# Redesigning a minibinder for a Nitrosomonadales methyltransferase-family protein

The binder covered a patch of strands, adjoining loops and one helix face on its target, a methylated-DNA-[protein]-cysteine S-methyltransferase DNA binding domain-containing protein from Nitrosomonadales. The target sequence may represent just one domain.

Target: MRSASAEPHYDAVLAAPFAHLGVMADAQGVRRIDFLPADFPLQAGSTPHVQRLVQGLAHYWRDPVQTFDVPLSYQGSEHQLRVWQALLAIPVGQTRSYGDIAREIGSSPRAVGQACGANPLPILIPCHRVVARAGPGGFMHRRDDAALAYKDWLLRHESGAARR

Starting binder, 81 residues: SEKERDERIAKLADELFKAYKKEFGGSQSSEDLKRALKEFEKARKEDPKKALEALAVLKQQLQTMPFDPEEYEELLKLINQ

Here is the predicted structure of the unmutated complex.
């Protein structure tokens, strides 16, 4: 195990239908998921939380209606935590606007958007389910063509399952 | 025989690739599975430790694909020997 000041060390790199996912976990749970380019080398994970995430993601790729049963270990400001908790309550196949979340927790749409972009655990904390009134909005701090494609894929996947 | 096993592995993997491509298109996951299988077969011939690492990646890839475990169970059995 080696650390470099600027290089993340992943406990696993998993395949998803649209990207690779860099995963970090600790004793309390999964703590970070990064979207990685498709040519980033896959890496098997051996720790219990990573193995449970692999199972949960496999189920999610087949049928997104299931909730994930893997412990999460994340930190953030009090406001970020309130936003992320509100995201966790959005059911598969449904969306909320940034304004809806802001009204729910006593915040502003802009602040909610910033917290969504800072989400350490995309997919598991479903920030993709928060959209702008006139379109999808951003994803993971916005404006990456790949990031918007990931959001679109996740929403389409969940919308298809909702009709079943 | 090892040759017979390798031929059966290739046939089952090809069937799985075709089924996945038909349902999901030529997705990144299909290419990842092909790459993982190729790396495992190469490593198996060269170095037992590398073969175990490549096997772990291959098993993880199969587990993350949107198929039920039964759909690839026979392939896993052949890969494990």
């Amino acid at each position: 195990m080696r650390s470099a000041s600027a290089e993340p060390h992943y406990d696993a790199v998993l395949a998803a239908p649209f990207a690779h996912l860099g995963v970090m976990a600790d004793a309390q749970g999964v703590r970070r998921i990064d979207f990685l380019p498709a040519d980033f080398p896959l890496q098997a994970g051996s720790t219990p939380h990573v193995q449970r995430l692999v199972q949960g993601l496999a189920h999610y790729w087949r049928d997104p209606v299931q909730t994930f049963d893997v412990p999460l270990s994340y930190q953030g400001s009090e406001h970020q935590l309130r936003v992320w908790q509100a995201l966790l309550a959005i059911p598969v196949g449904q969306t909320r606007s940034y304004g809806d979340i802001a009204r729910e927790i006593g915040s502003s749409p802009r602040a909610v958007g910033q917290a969504c972009g800072a989400n350490p655990l995309p997919i598991l904390i479903p920030c993709h389910r928060v959209v702008a009134r006139a379109g999808p909005g951003g994803f993971m701090h916005r404006r990456d063509d790949a990031a918007l494609a990931y959001k679109d894929w996740l929403l389409r996947h969940e919308s298809g399952a909702a009709r079943r | 025989s090892e040759k017979e096993r390798d031929e059966r592995i290739a046939k089952l993997a090809d069937e799985l690739f075709k089924a996945y491509k038909k349902e999901f298109g030529g997705s990144q996951s299909s290419e990842d599975l092909k790459r993982a299988l190729k790396e495992f077969e190469k490593a198996r011939k060269e170095d037992p430790k590398k073969a175990l690492e490549a096997l772990a990646v291959l098993k993880q890839q199969l587990q993350t694909m949107p198929f039920d475990p039964e759909e690839y169970e026979e392939l896993l059995k052949l890969i494990n020997q």

All structures and outcomes here were computed, and none came from an assay.

At the start, binder Q28 lay against target A38, and binder D32 hydrogen-bonded to target H20. On the binder's third helix, V57 rested on target L42 and Q43, while Q60 hydrogen-bonded to the backbone of target V13, Q43 and G45. Binder P66 met target R62. Each step changed the best design so far and was compared with it.

## Step 1: Y72->R

Binder Y72, in the fourth helix, had no steady target contact. The predicted outcome was essentially no change in affinity. R72 made no steady contact either, and new contacts from binder M65 to target P17 and from the binder P66 backbone to target R62 brought no evident benefit. The starting design stayed.

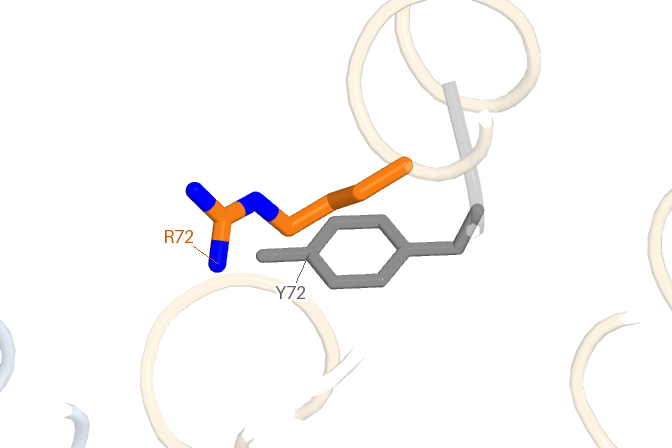
Y72->R, with no target residue near enough to draw; close-ups show old side chains in gray, new ones in orange and target residues in blue. Only one of the repeated predictions is pictured each time, with dashes for its possible hydrogen bonds; the text goes by what most predictions agree on, which may be fewer bonds.

## Step 2: D68->Y

Binder D68 sat in the loop before the fourth helix, with no steady hold on the target. The binding call for this change was a predicted loss. The variant had no reliable pose, so contacts could not explain the result, and it was dropped.

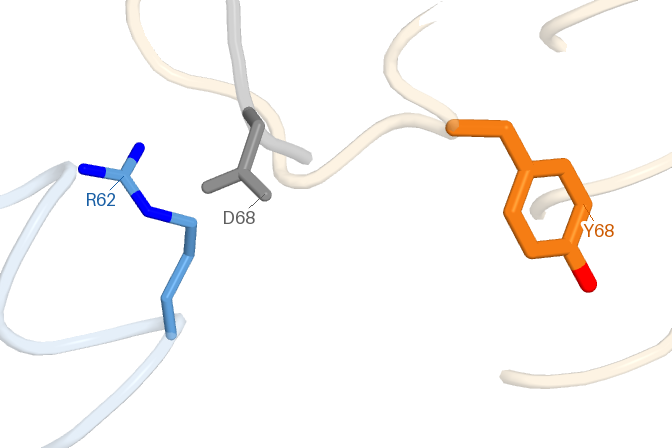
D68->Y near target R62, with the variant laid onto the earlier pose.

## Step 3: Q28->L, S29->F, Y72->R

At the start of the binder's second helix, Q28 touched target A38 and hydrogen-bonded to its backbone, while S29 grazed target A16 and P17. Binder Y72 had no steady contact. The variant was predicted to outbind the best design so far by a wide margin.

L28 lay against target P17, F18, A19 and A38 and formed a backbone-to-backbone hydrogen bond with P17. F29 covered target A15, A16, P17 and W61, while R72 only brushed target A58. Binder F24 also reached target W153. Since Y72->R alone had been neutral, the gain probably came from the two greasy side chains burying this nonpolar patch. All three changes were carried forward.

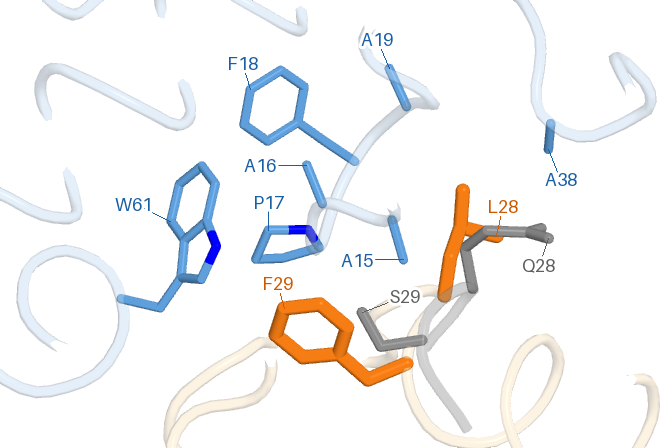
Q28->L and S29->F beside target A15 to A19, A38 and W61.

## Step 4: S27->M, F29->V, Q60->F

Binder S27, in a loop, rested on target P17, and F29 spanned the patch from target A15 to W61. Binder Q60 touched target L14, A44 and V54 and hydrogen-bonded to the G45 backbone. The predicted outcome was a large loss of affinity.

M27 only skimmed P17, V29 fell short of A15 and W61, and binder L28 lost its backbone bond. F60 found nonpolar neighbors, including target A12 and V50, but its side chain could not hydrogen-bond. Either the smaller residue at 29 or the lost amide at 60 may have been costly. Nothing was kept.

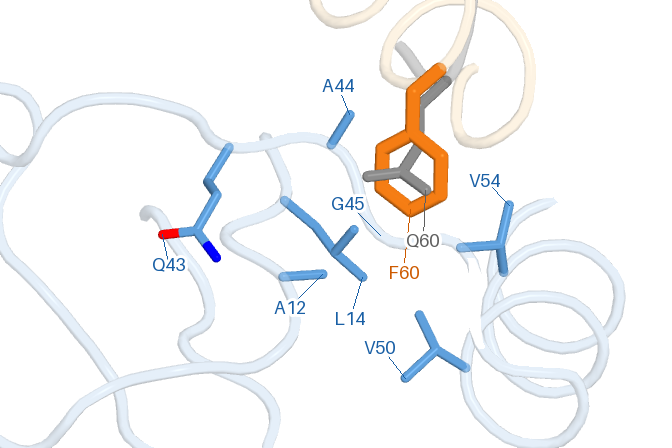
Q60->F among target A12, L14, Q43 to G45, V50 and V54.

## Step 5: Q61->V, T64->S

In the binder's third helix, Q61 leaned on target L42, and T64 lightly touched target L14, A15, V54, L57, A58 and W61. The computed binding call was a gain.

Both smaller side chains made only glancing contact, V61 with L42 and S64 with A15, V54, A58 and W61. Binder Q60 left target V54 and recovered its hydrogen bond to the target V13 backbone. Less bulk may have let the helix settle better. Both changes were carried forward.

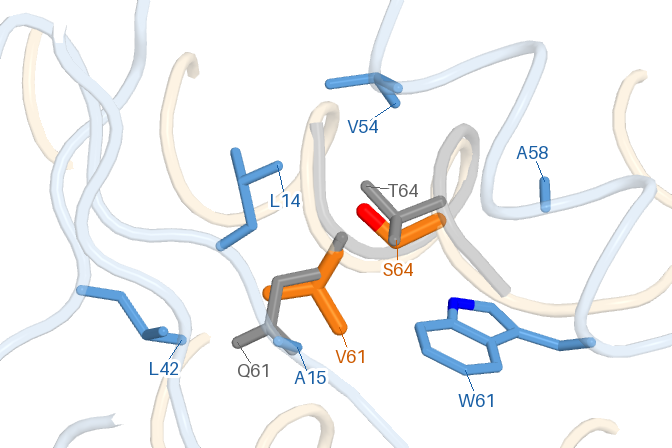
Q61->V and T64->S near target L14, A15, L42, V54, A58 and W61.

## Step 6: L28->F, F29->S, E73->K

Binder L28 and F29 together covered the patch around target P17, while binder E73, in the fourth helix, had no steady contact. The variant was predicted to underperform the best design so far.

F28 took over the former site of F29, on target A15, A16, P17 and W61, giving up target F18, A19, A38 and the backbone bond. S29 and K73 held nothing steadily. One ring apparently could not do the work of two nonpolar residues, and the changes were discarded.

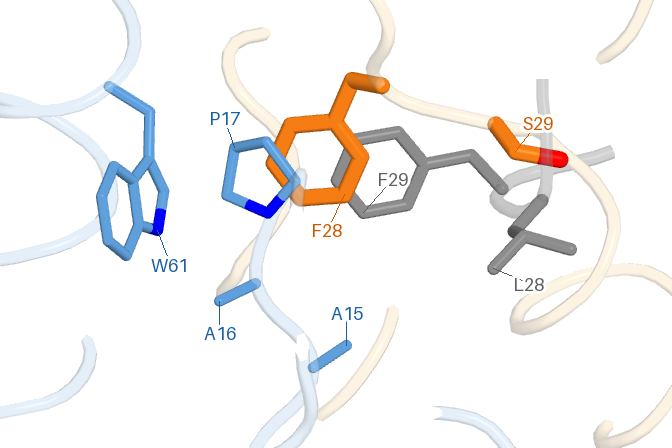
L28->F and F29->S by target A15, A16, P17 and W61, with the old binder laid onto the new pose.

## Step 7: S30->A, L78->E

Neither binder S30, in the second helix, nor L78, in the fourth, touched the target steadily. Predicted affinity was about unchanged. The new residues also stayed clear, and binder F24 slipped off target P17 at no apparent cost. Neither change was kept.

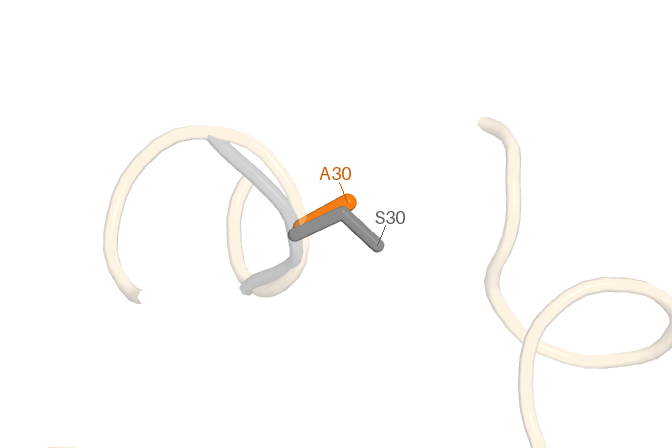
S30->A, with no target residue near enough to draw.

## Step 8: F24->Y, F29->D, S64->T

Binder F24, in the first helix, rested on target P17, W61 and W153. Binder F29 filled its nonpolar site, and S64 grazed the target helix. The binding call was a large predicted loss.

The pose shifted, leaving Y24 and D29 without steady contacts and T64 against target A15 and W61. Binder L28 lost its backbone bond, and binder R72 approached the similarly charged target R62. A carboxylate is costly to bury on nonpolar surface, making D29 a likely but unproven cause. The variant was dropped.

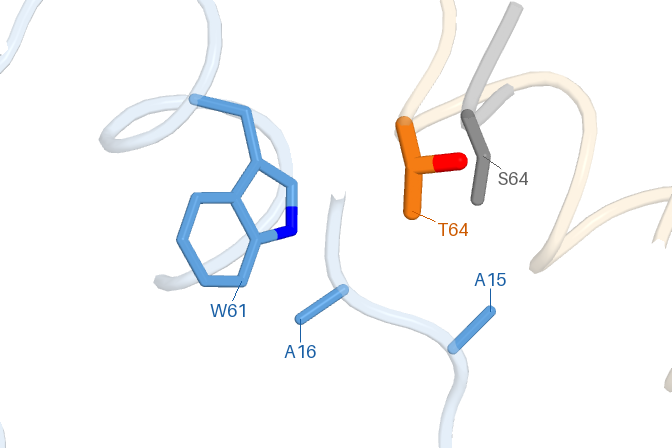
S64->T near target A15, A16 and W61, with the old binder laid onto the new pose.

## Step 9: D14->E, S30->A, L37->Y, L52->E

These four binder positions, spread over the first three helices, had no steady target contacts. The variant was predicted to outbind the best design so far.

The replacements made none either, and binder Y20 and F24 lost their contacts with target R62 and P17, respectively. The interface did not explain the gain, though glutamate and alanine favor helices more than aspartate and serine do and may have steadied the fold. All four changes were carried forward.

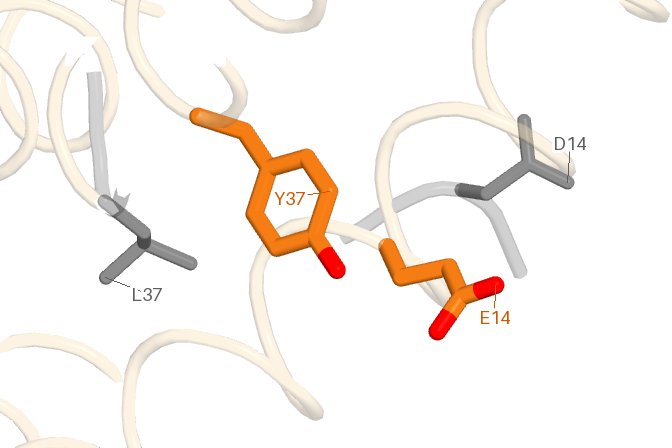
D14->E and L37->Y, with the old binder laid onto the new pose and no target residue near enough to draw.

## Step 10: R44->I

Binder R44, in the second helix, had no steady target contact. The predicted outcome was a gain of affinity. I44 also stayed off the target, so any benefit was presumably indirect, perhaps through packing within the binder. The change was carried forward.

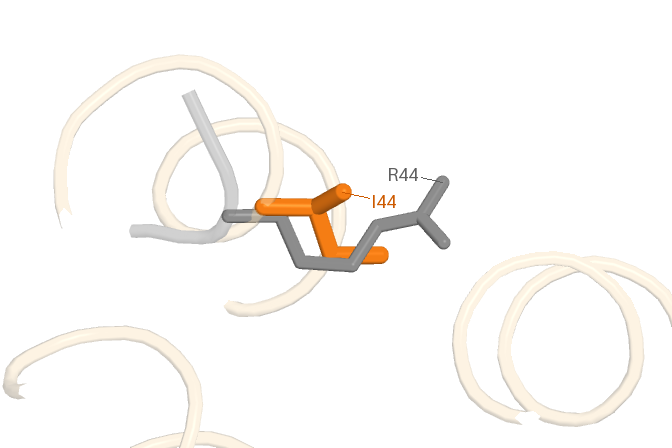
R44->I, with no target residue near enough to draw.

## Step 11: L28->V

Binder L28 touched target P17, F18, A19 and A38, with a backbone bond to P17. The computed binding call was a loss. V28 kept the bond and most neighbors but no longer reached A19, and a new contact between binder D68 and target R62 did not compensate. The shorter, branched valine probably filled the site less well, so leucine stayed.

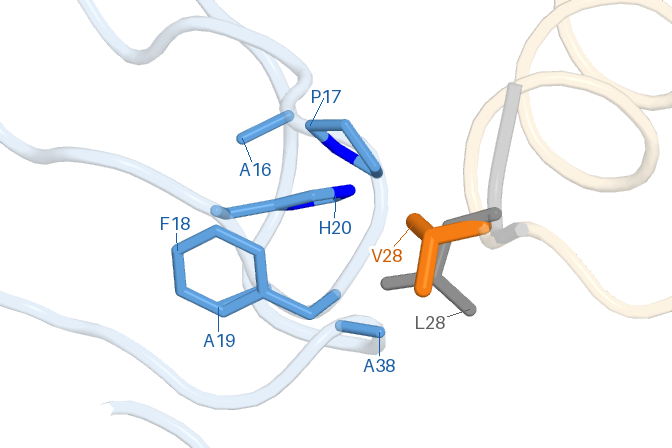
L28->V beside target A16 to H20 and A38.

## Step 12: D32->E, R72->A

Binder D32, in the second helix, lay against target A15, H20 and L42 and hydrogen-bonded to H20. Binder R72 brushed target A58. The variant was predicted to fall far below the best design so far.

E32 kept the same partners and hydrogen bond, while A72 lost only a faint contact. The longer acid might have fitted with strain, but the contacts did not account for so large a drop. Both changes were discarded.

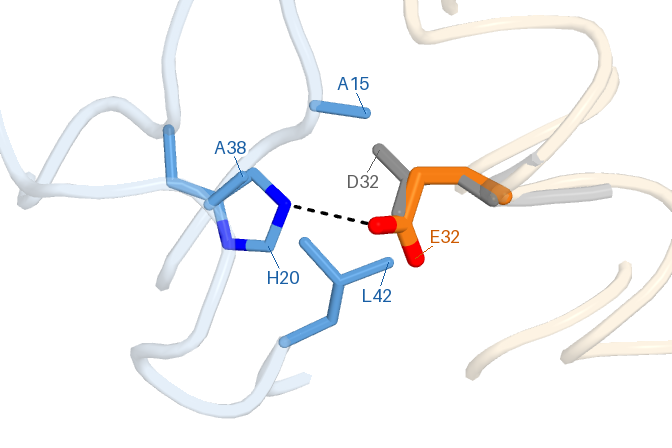
D32->E with target A15, H20, A38 and L42.

## Step 13: R35->H, Q63->S, S64->T, P66->F

Binder R35, in the second helix, grazed target H20 and A38, and binder Q63 and S64 skimmed the target helix. Binder P66, in the following loop, sat on target W61 and R62. The predicted outcome was a large loss of affinity.

S63 and T64 kept their light contacts, whereas H35 and F66 had no steady ones. Losing proline, whose rigid ring may have held the loop against the target, was a plausible cause. Nothing was kept.

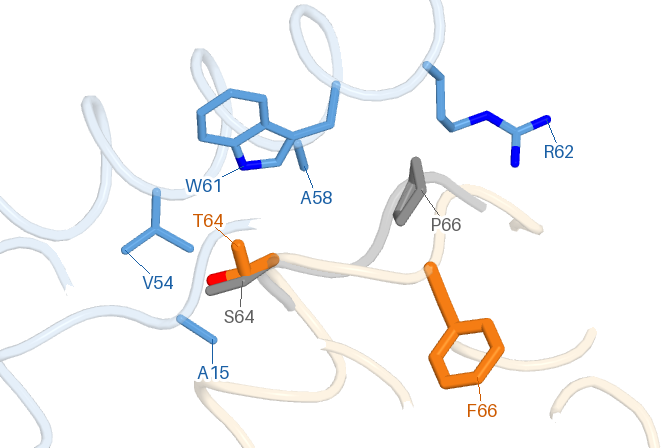
S64->T and P66->F near target A15, V54, A58, W61 and R62.

## Step 14: R35->G, Q60->R

Binder R35 lightly touched target H20 and A38. Binder Q60 hydrogen-bonded to the backbone of target V13, Q43 and G45 and rested on L14 and A44. The binding call was a large predicted loss.

No dependable pose emerged, leaving the reason uncertain. Arginine is longer than glutamine and its side chain cannot accept hydrogen bonds, while glycine can loosen a helix. The variant was dropped.

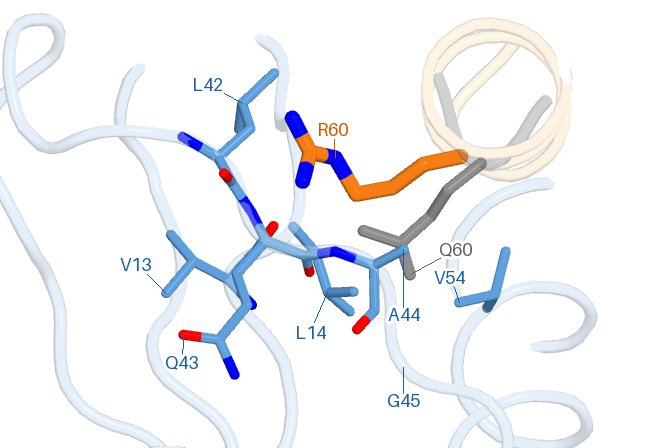
Q60->R by target V13, L14, L42 to G45 and V54, with the variant laid onto the earlier pose.

## Step 15: R35->V, Q60->E, D68->E

Binder R35 and D68 had slight contacts, the latter with target R62, while binder Q60 bridged the target's strand and loop backbones. The variant was predicted to underperform the best design so far severely.

Its pose could not be established. Glutamate matches glutamine's shape but cannot donate hydrogen bonds to backbone carbonyls, which may have mattered here. None of the changes was kept.

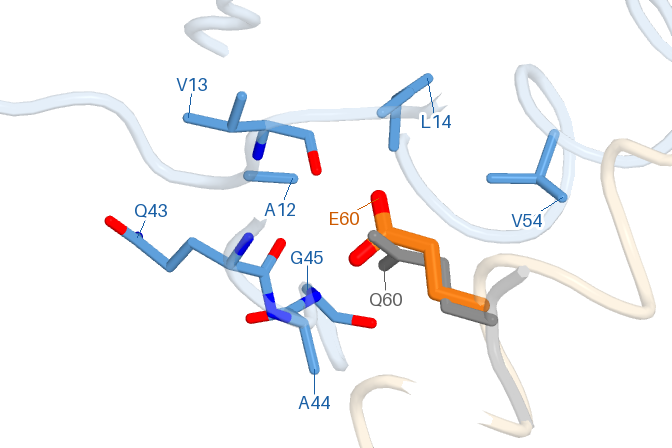
Q60->E by target A12 to L14, Q43 to G45 and V54, with the variant laid onto the earlier pose.

## Step 16: D32->N, Q60->I, D68->A

Binder D32 and Q60 held their hydrogen bonds to target H20 and the target backbone, and binder D68 grazed target R62. The predicted outcome was a large loss of affinity.

N32 still bonded to H20 but lost the surrounding packing. I60 only brushed its site, without hydrogen bonds. A68 still grazed R62, but binder P66 lost its contact there. Weakening both polar anchors probably contributed, and the variant was dropped.

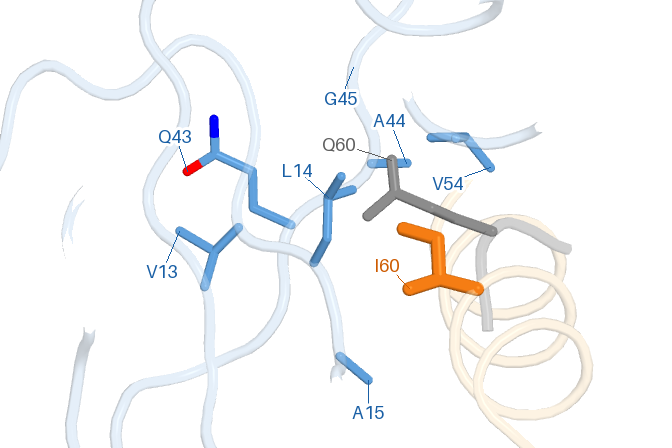
Q60->I among target V13 to A15, Q43 to G45 and V54.

## Step 17: S27->L, M65->V, F67->D, P69->W

Binder S27 rested on target P17. Binder loop residues M65 and F67 brushed target A58 and R62, respectively, and P69, opening the fourth helix, lay on R62. The computed binding call was a large loss.

L27 only skimmed P17 and V65 grazed R62. D67 and W69 had no steady contact, and binder P66 left target W61. The loop may have lost the shape that fitted the target helix. The changes were discarded.

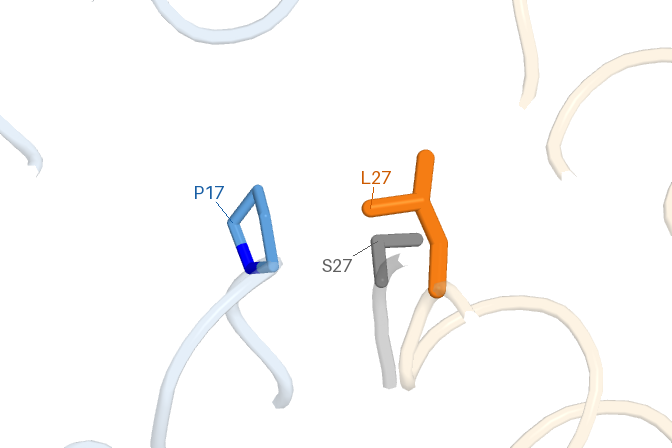
S27->L beside target P17.

## The best design overall

The step 10 design ranked highest, far above the start in predicted binding and with a confidently modelled interface. It carried D14->E, Q28->L, S29->F, S30->A, L37->Y, R44->I, L52->E, Q61->V, T64->S and Y72->R.

Final binder: SEKERDERIAKLAEELFKAYKKEFGGSLFAEDLKRAYKEFEKAIKEDPKKAEEALAVLKQVLQSMPFDPEEREELLKLINQ

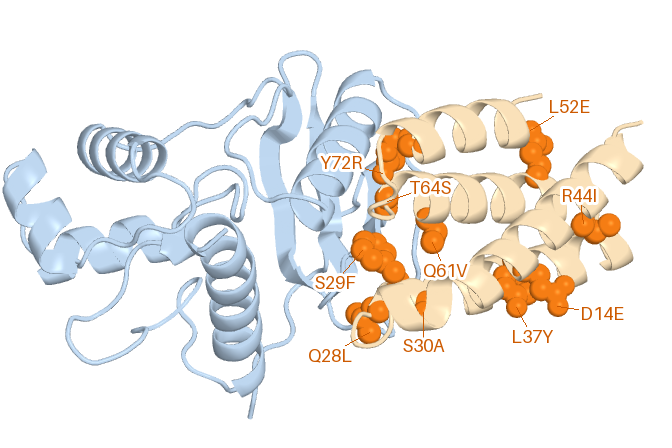
The final complex, with the target in pale blue, the binder in pale orange and side chains that differ from the start as orange spheres.

## What this target wants from a binder

The predictions favored a nonpolar pair around target P17: leucine at binder 28, reaching target F18, A19 and A38, and phenylalanine at binder 29, covering target A15, A16 and W61. Valine at 28 alone lowered predicted affinity, and every variant that gave up F29 fared worse.

They also favored two polar anchors, binder D32 against target H20 and binder Q60, whose amide can both donate and accept hydrogen bonds, against the backbone of target V13, Q43 and G45. Every variant replacing either fared far worse, although each carried other changes too.

Around these, the preferred binder had a small serine at 27, valine at 57 on target L42, compact residues at 61 and 64, and prolines at 66 and 69 against the target helix near R62. Changes away from the interface sometimes helped, for reasons the contacts did not reveal. The predictions argued against tyrosine at binder 68 and, less directly, against small or charged residues at 29, charged or greasy residues at 60, and bulky aromatics in place of the prolines.